Biochemist: The target is a thioredoxin-like protein from Caudoviricetes, possibly just one domain of it: MTKVTLFGADWCQACKLIKPLLERIADVTYINVDEDVESAAKHGVRALPTYINMDNGNRGTGSVKNLEELKKILGI

The starting nanobody, numbered sequentially along its chain, is: EVQLVESGGGLVQAGGSLRLSCAASGSTVSINIVGWYRQAPGKQRVVVASITSRGDIKYSNSVKGRFTISRDNAKNTVYLQMNSLKPEDTAVYYCWLEEGGYAFYWGQGTQVTVSS

The two are predicted to dock like this:
């Protein structure tokens, strides 16, 4: 199953909304940027939500309209 | 996607002034709130100032009366005027922006160093 890393925060409503969408199509690892600043910096994350397909390197930011858009962004 | 670029940082003596700028570029939908936060080495980030789309402004108690946030919507630019600077204001200053509940963005930061 595709491995996706999702960067978010407790105060980020868009992050909360996109997480279940991602979980329908991928094995999601969630990183809270307030708790793991080092991982966000290592991946060049300067926006939330940020989601990265760890298998192919595709990434996106911000909310999306639907699962089809997520798959397109992530190359699934 | 929005990109934010901070500028205007530098070395200044205590009591001096600096003006930070934050230029926003890229596709923007609706800006709800913009602001500045700072982070000193080994410390958590602290929100310094914010301004909403309706013009509501907030400052942290540590900077009230010394710092002024403003924006120029025609230039998509946010400013932080910092007066009466103190050594404890030394930090990396970041501009941040919330886009209509869709995303939060921040820039690369600009270093401000205040010498005694």
């Amino acid at each position: 199953m595709t491995k996706v890393t999702l960067f978010g925060a407790d105060w980020c409503q868009a992050c909360k909304l996109i997480k279940p969408l991602l979980e329908r199509i991928a094995d999601v690892t969630y990183i809270n940027v307030d708790e793991d600043v080092e991982s966000a910096a290592k991946h060049g994350v300067r926006a939330l939500p940020t989601y990265i397909n760890m298998d192919n390197g595709n990434r996106g930011t911000g909310s999306v309209k639907n699962l089809e858009e997520l798959k397109k962004i992530l190359g699934i | 996607e929005v990109q934010l670029v901070e500028s205007g940082g530098g070395l200044v003596q205590a009591g001096g002034s600096l003006r930070l700028s934050c230029a926003a570029s890229g596709s923007t939908v609706s800006i709800n709130i913009v602001g500045w936060y700072r982070q000193a080495p080994g410390k958590q980030r602290v929100v310094v100032a914010s301004i909403t789309s309706r013009g509501d402004i907030k400052y942290s108690n540590s900077v009230k009366g010394r710092f002024t946030i403003s924006r120029d919507n025609a230039k998509n630019t946010v400013y932080l005027q910092m007066n009466s600077l103190k050594p404890e204001d030394t930090a990396v200053y970041y501009c941040w922006l919330e886009e209509g509940g869709y995303a939060f963005y921040w820039g690369q930061g600009t270093q401000v160093t205040v010498s005694s």

Structural biologist: All the structures and outcomes here are computed, and none has been checked by experiment.

Biochemist: The first step is Ala103Val, in the binder's CDR3. What happens?

Structural biologist: It is a much poorer predicted binder, so the starting design remains the parent. Alanine only grazes the target's Leu48, Pro49 and Gly62, and with valine the nanobody cannot be placed reliably. There may be too little room for a branched side chain.

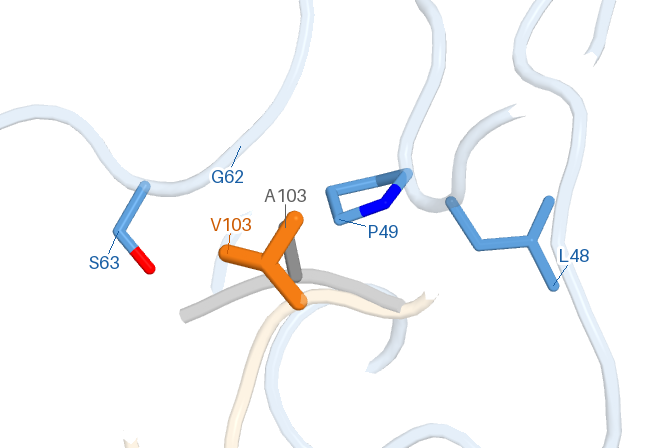
Ala103Val beside the target's Leu48, Pro49, Gly62 and Ser63, with the old side chain gray, the new one orange and target residues blue. These views use one predicted model apiece and draw its polar contacts as dashes; the description keeps to bonds found in a majority of the models.

Biochemist: What about Ala103Asn+Tyr105Ala, both in CDR3?

Structural biologist: The pair comes out far behind in the prediction, with no dependable binding mode. It enlarges residue 103 and removes the ring that rests against the target's Ala47. Either change could be responsible.

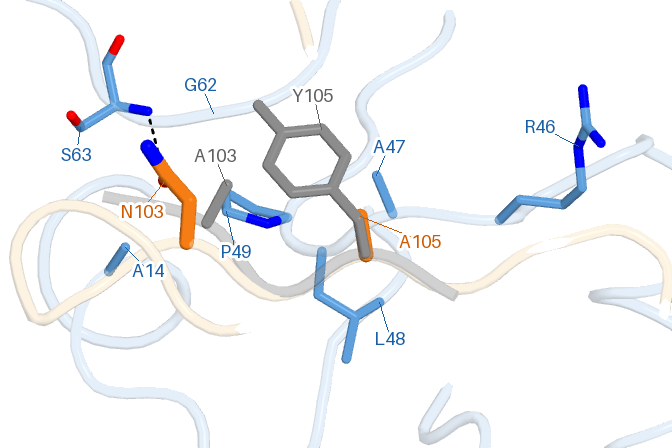
Ala103Asn+Tyr105Ala with the target's Ala47, Leu48, Pro49 and Gly62.

Biochemist: And Ala103Ile alone?

Structural biologist: That is predicted to be deleterious. Alanine's light contacts again give way to an uncertain placement, consistent with crowding, though nothing in the contacts explains why isoleucine costs less than valine.

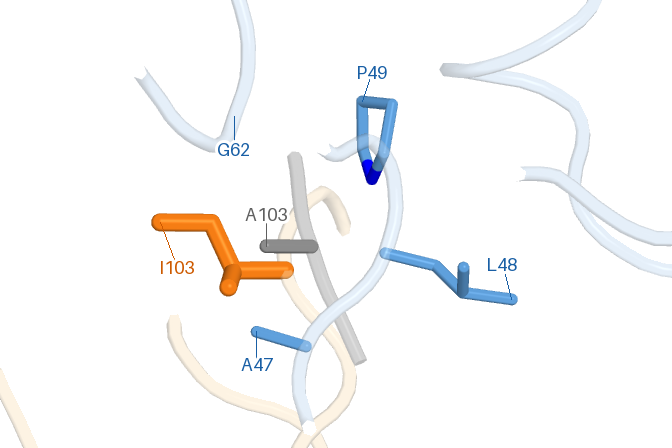
Ala103Ile near the target's Ala47, Leu48, Pro49 and Gly62.

Biochemist: How does Tyr102Phe+Tyr105Arg fare, in the same loop?

Structural biologist: It is a poorer predicted binder. Phe102 keeps the main-chain hydrogen bond to the target's Ser63, while Arg105 still lies against Ala47 and adds a hydrogen bond to Thr61. The contacts don't account for the loss, and neither substitution can be singled out.

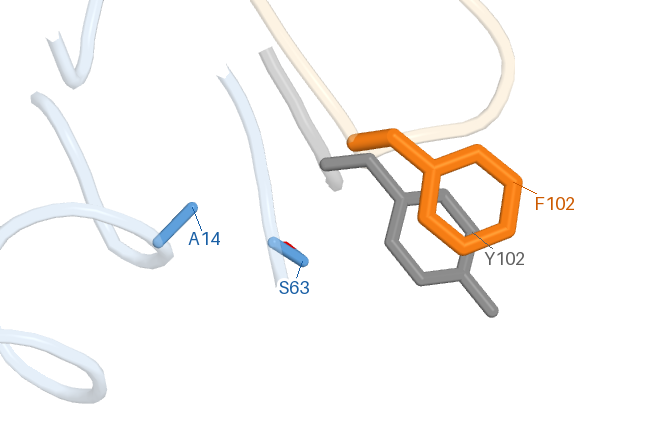
Tyr102Phe with the target's Ala14 and Ser63.

Biochemist: Next is Gly100Thr, earlier in CDR3.

Structural biologist: This comes out ahead in the prediction and becomes the parent. Neither residue makes a lasting target contact, but the neighbors gain some. The binder's Gly101 backbone now hydrogen-bonds to the target's Ser63, and Tyr102 settles against Gly62 and hydrogen-bonds to the Thr61 backbone. Threonine is less flexible than glycine, so it may hold the loop in a suitable shape.

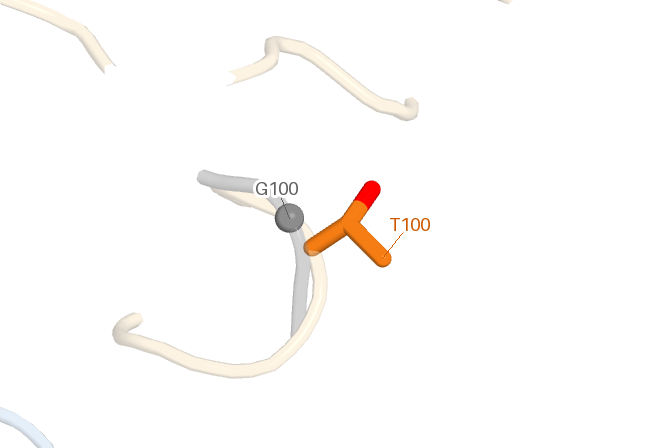
Gly100Thr, with no target residue near enough to draw.

Biochemist: What does Tyr105Pro do to that parent?

Structural biologist: It is predicted to be strongly deleterious, leaving no trustworthy pose. Proline removes the ring lying on the target's Ala47. It may also distort the backbone between the binder's Phe104 and Trp106, which make main-chain hydrogen bonds to the target's Leu48 and Arg46, respectively.

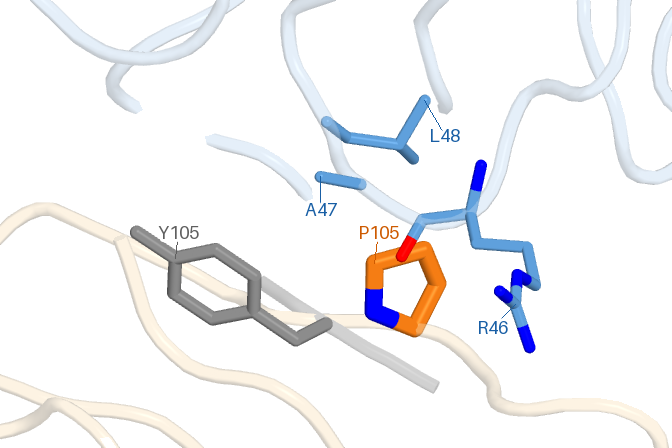
Tyr105Pro, laid onto the earlier design's pose, with the target's Arg46, Ala47 and Leu48.

Biochemist: Suppose we take Ala103Asp.

Structural biologist: The result is a far poorer predicted binder, without a settled orientation. Aspartate adds bulk and charge where a methyl group brushes the target's Leu48, Pro49 and Gly62. Since nonpolar replacements also lose, size seems the common problem.

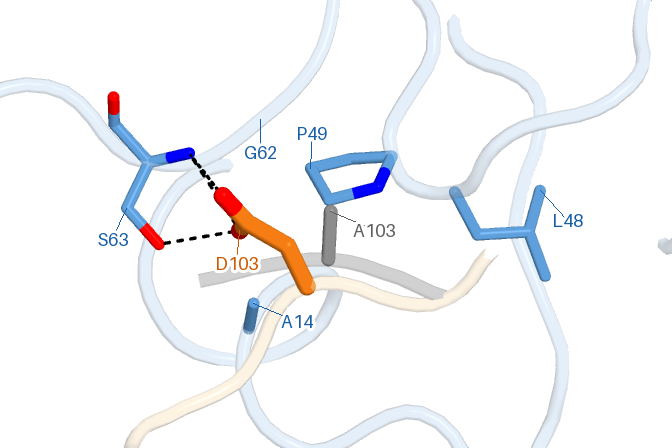
Ala103Asp beside the target's Leu48, Pro49, Gly62 and Ser63.

Biochemist: Then Asp56Arg+Tyr102His, in CDR2 and CDR3?

Structural biologist: Together they are predicted to be beneficial, and both carry forward. Residue 56 has no persistent target contact either way. His102 gives up tyrosine's hydrogen bond to the target's Thr61, but stays against Gly62 and Ser63, keeps the main-chain bond, and adds hydrogen bonding to Ser63 and its backbone. A compact polar ring plausibly suits that loop, though the charge reversal at 56 may contribute too.

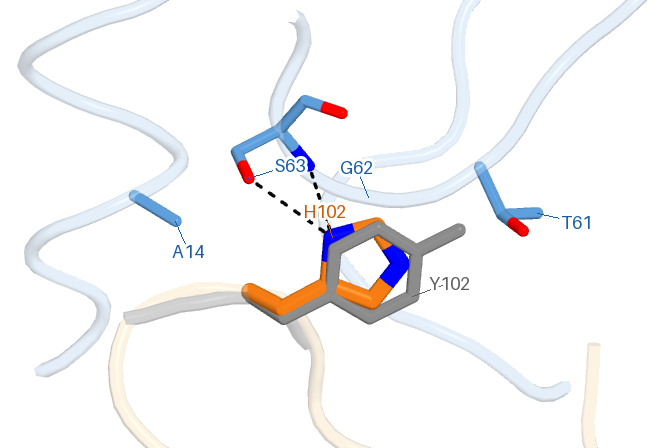
Tyr102His with the target's Ala14, Thr61, Gly62 and Ser63.

Biochemist: How about Phe104Leu, in CDR3?

Structural biologist: It falls far behind in the prediction. Phenylalanine lies against the target's Trp11 and pairs its backbone with Leu48, whereas the leucine variant has no reliable pose. Being hydrophobic seems insufficient here, and a flat aromatic ring may be the better partner for tryptophan.

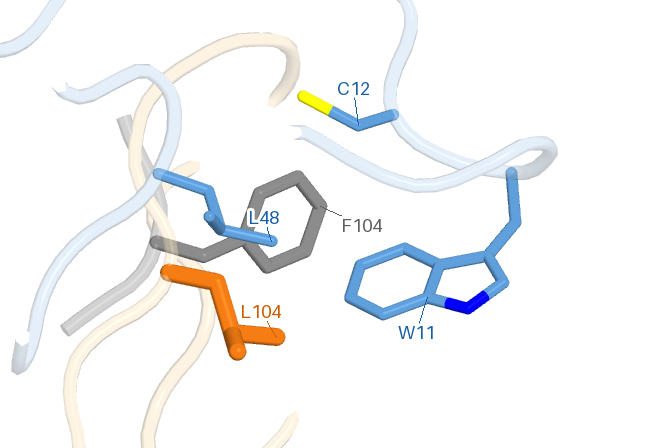
Phe104Leu near the target's Trp11, Cys12 and Leu48.

Biochemist: And His102Ile+Phe104Ala?

Structural biologist: That is a much poorer predicted binder. Ile102 retains only the main-chain bond to the target's Ser63. Ala104 still touches Trp11 and bonds to Leu48, but offers far less surface. New contacts from the binder's framework Gln39 and Arg45 to the target's Val37 apparently don't compensate, and this step cannot divide the loss between the substitutions.

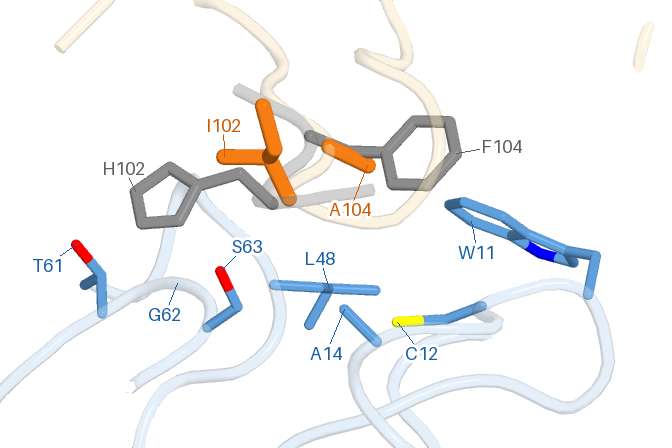
His102Ile+Phe104Ala with the target's Trp11, Leu48, Gly62 and Ser63.

Biochemist: What comes of Gly101Met, also in CDR3?

Structural biologist: It is predicted to be neutral, so the parent stays. Methionine preserves the backbone hydrogen bond to the target's Ser63. The binder's His102 loses its Gly62 contact and its bonds to the Ser63 backbone but reaches Gln13, while the binder's Gln108 gains a hydrogen bond to Arg46. These changes may roughly cancel.

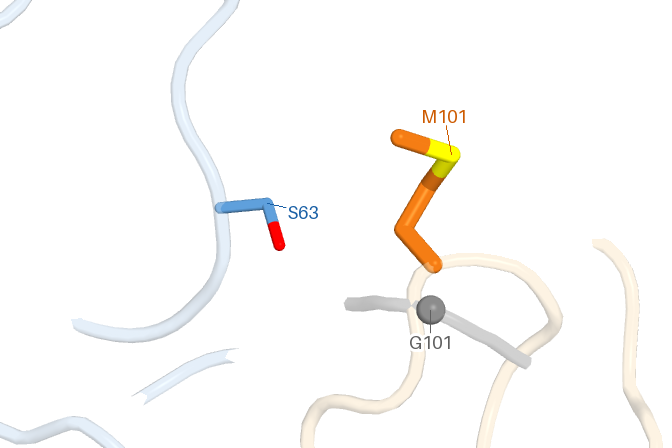
Gly101Met beside the target's Ser63.

Biochemist: Now Tyr105Asn.

Structural biologist: The variant comes out well behind in the prediction, and its placement is uncertain. A small polar amide probably cannot cover the target's Ala47 as the ring does. Asparagine is less restrictive than proline, which suggests the tyrosine side chain itself matters.

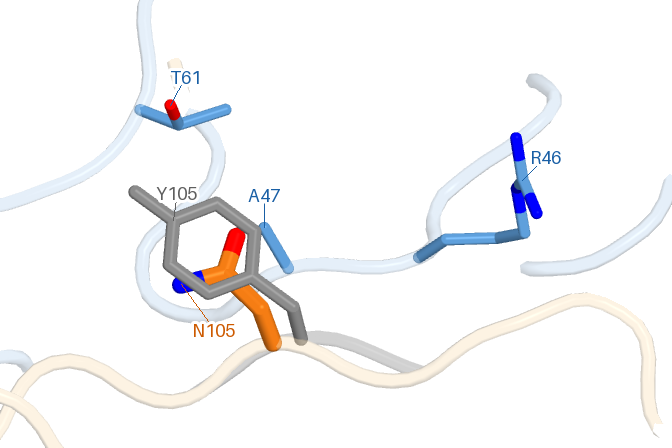
Tyr105Asn near the target's Arg46, Ala47 and Thr61.

Biochemist: What is the effect of Ala103Tyr?

Structural biologist: It is predicted to be highly deleterious, with no convincing pose. Alanine's faint contact with the target's Leu48, Pro49 and Gly62 might suggest a gap to fill, yet every larger residue tried loses. The binder's backbone probably runs too close to the target here.

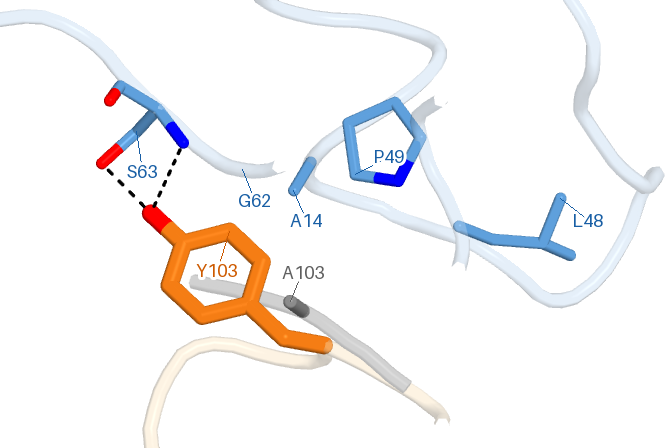
Ala103Tyr beside the target's Leu48, Pro49, Gly62 and Ser63.

Biochemist: And His102Leu?

Structural biologist: Leucine gives a poorer predicted binder. Like isoleucine, it keeps the main-chain bond to the target's Ser63 but loses the other hydrogen bonding and the close fit against Gly62 and Ser63. With just one substitution, this is more direct support for a polar ring at 102.

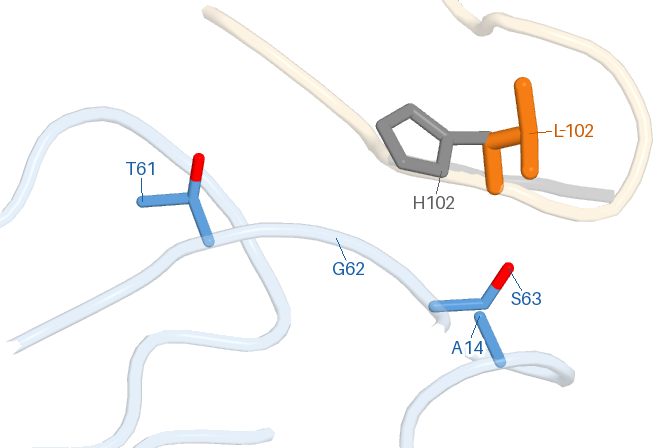
His102Leu with the target's Ala14, Thr61, Gly62 and Ser63.

Biochemist: Where does Gly101Arg+Tyr105Pro land?

Structural biologist: Far behind in the prediction. With no reliable pose, neither the bond from 101 to the target's Ser63 nor the contact from 105 to Ala47 can be counted on. Proline alone is very costly in an earlier parent, so we learn little about arginine.

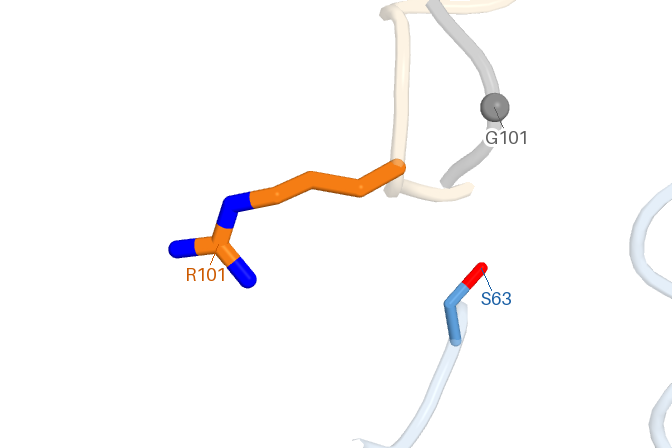
Gly101Arg beside the target's Ser63.

Biochemist: What about Phe104Asn?

Structural biologist: It is predicted to be severely deleterious. Asparagine still meets the target's Trp11 and keeps the backbone bond to Leu48, but an amide is probably a weak substitute for an aromatic face. The binder's His102 also picks up Gln13 while losing Gly62 and its bonds to the Ser63 backbone.

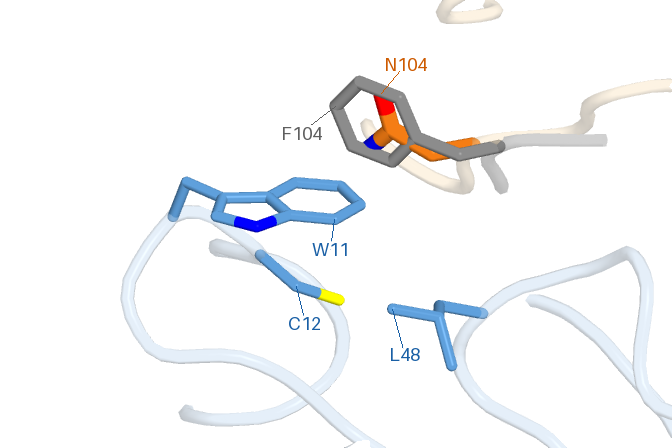
Phe104Asn near the target's Trp11, Cys12 and Leu48.

Biochemist: And Phe104Ala by itself?

Structural biologist: It is a poorer predicted binder, although the contacts with the target's Trp11 and Leu48 persist. Losing the ring is the likely cost, but the contacts don't show why alanine fares better than leucine. The drop is smaller than with His102Ile+Phe104Ala, suggesting that isoleucine adds its own penalty.

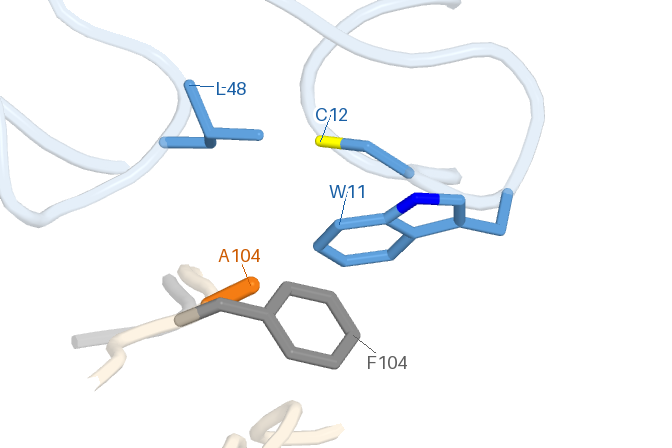
Phe104Ala near the target's Trp11, Cys12 and Leu48.

Biochemist: How does Val29Phe, in CDR1, do?

Structural biologist: It is a better predicted binder and becomes the parent. Neither side chain touches the target consistently, so the contacts offer no explanation. The larger ring might improve packing within the nanobody, but that is conjecture.

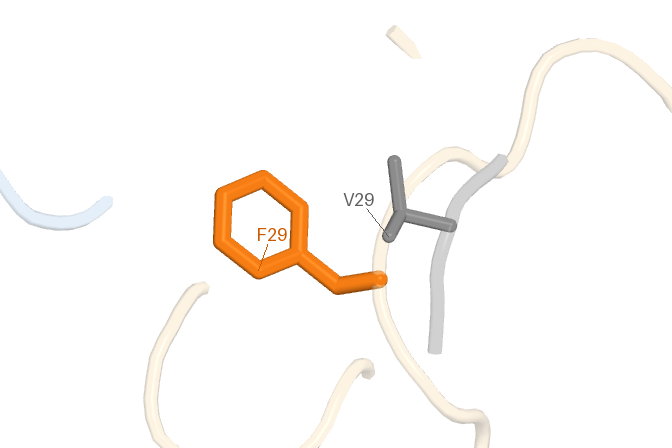
Val29Phe, with no target residue close enough to show.

Biochemist: And Arg56Asp+His102Tyr, restoring the starting residues at both positions?

Structural biologist: That comes out behind in the prediction. Residue 56 still makes no lasting contact. Tyr102 sits against the target's Gly62 and Ser63 and keeps the main-chain bond, but lacks histidine's additional hydrogen bonding to Ser63. This agrees with the earlier gain, again without separating the two positions.

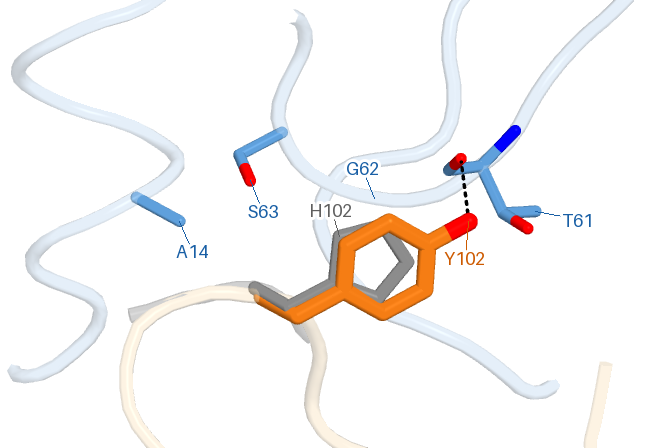
His102Tyr with the target's Ala14, Thr61, Gly62 and Ser63.

Biochemist: Which design is best overall?

Structural biologist: The one carrying Val29Phe+Asp56Arg+Gly100Thr+Tyr102His. It is a far better predicted binder than the start, though its modelled interface is only moderately certain. Its sequence is: EVQLVESGGGLVQAGGSLRLSCAASGSTFSINIVGWYRQAPGKQRVVVASITSRGRIKYSNSVKGRFTISRDNAKNTVYLQMNSLKPEDTAVYYCWLEETGHAFYWGQGTQVTVSS

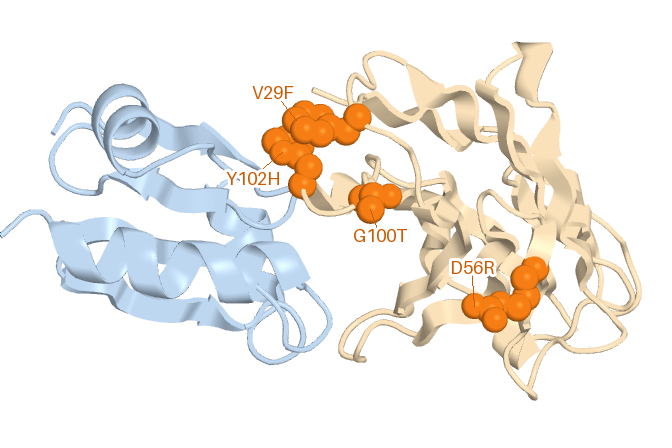
The whole final complex, with the target pale blue, the binder pale orange and the side chains that differ from the start as orange spheres.

Biochemist: So what does this target want from a binder?

Structural biologist: The predictions favor a run of backbone hydrogen bonds from the binder's His102, Phe104 and Trp106 to the target's Ser63, Leu48 and Arg46, respectively. Along it, they favor a polar ring at 102, tiny alanine at 103, phenylalanine at 104 against the target's Trp11, and tyrosine at 105 over its Ala47.

The framework contributes too, though these positions are never varied. The binder's Trp106 spreads across the target's Val45 through Leu48, Arg45 forms a salt bridge with the target's Asp34, and Glu1 hydrogen-bonds to its Thr61. Away from direct contact, the predictions prefer Thr100, Phe29 and, at least alongside His102, Arg56.

They argue against enlarging 103, putting leucine or a similar aliphatic residue at 102, giving up the ring at 104, and placing proline or a small polar side chain at 105.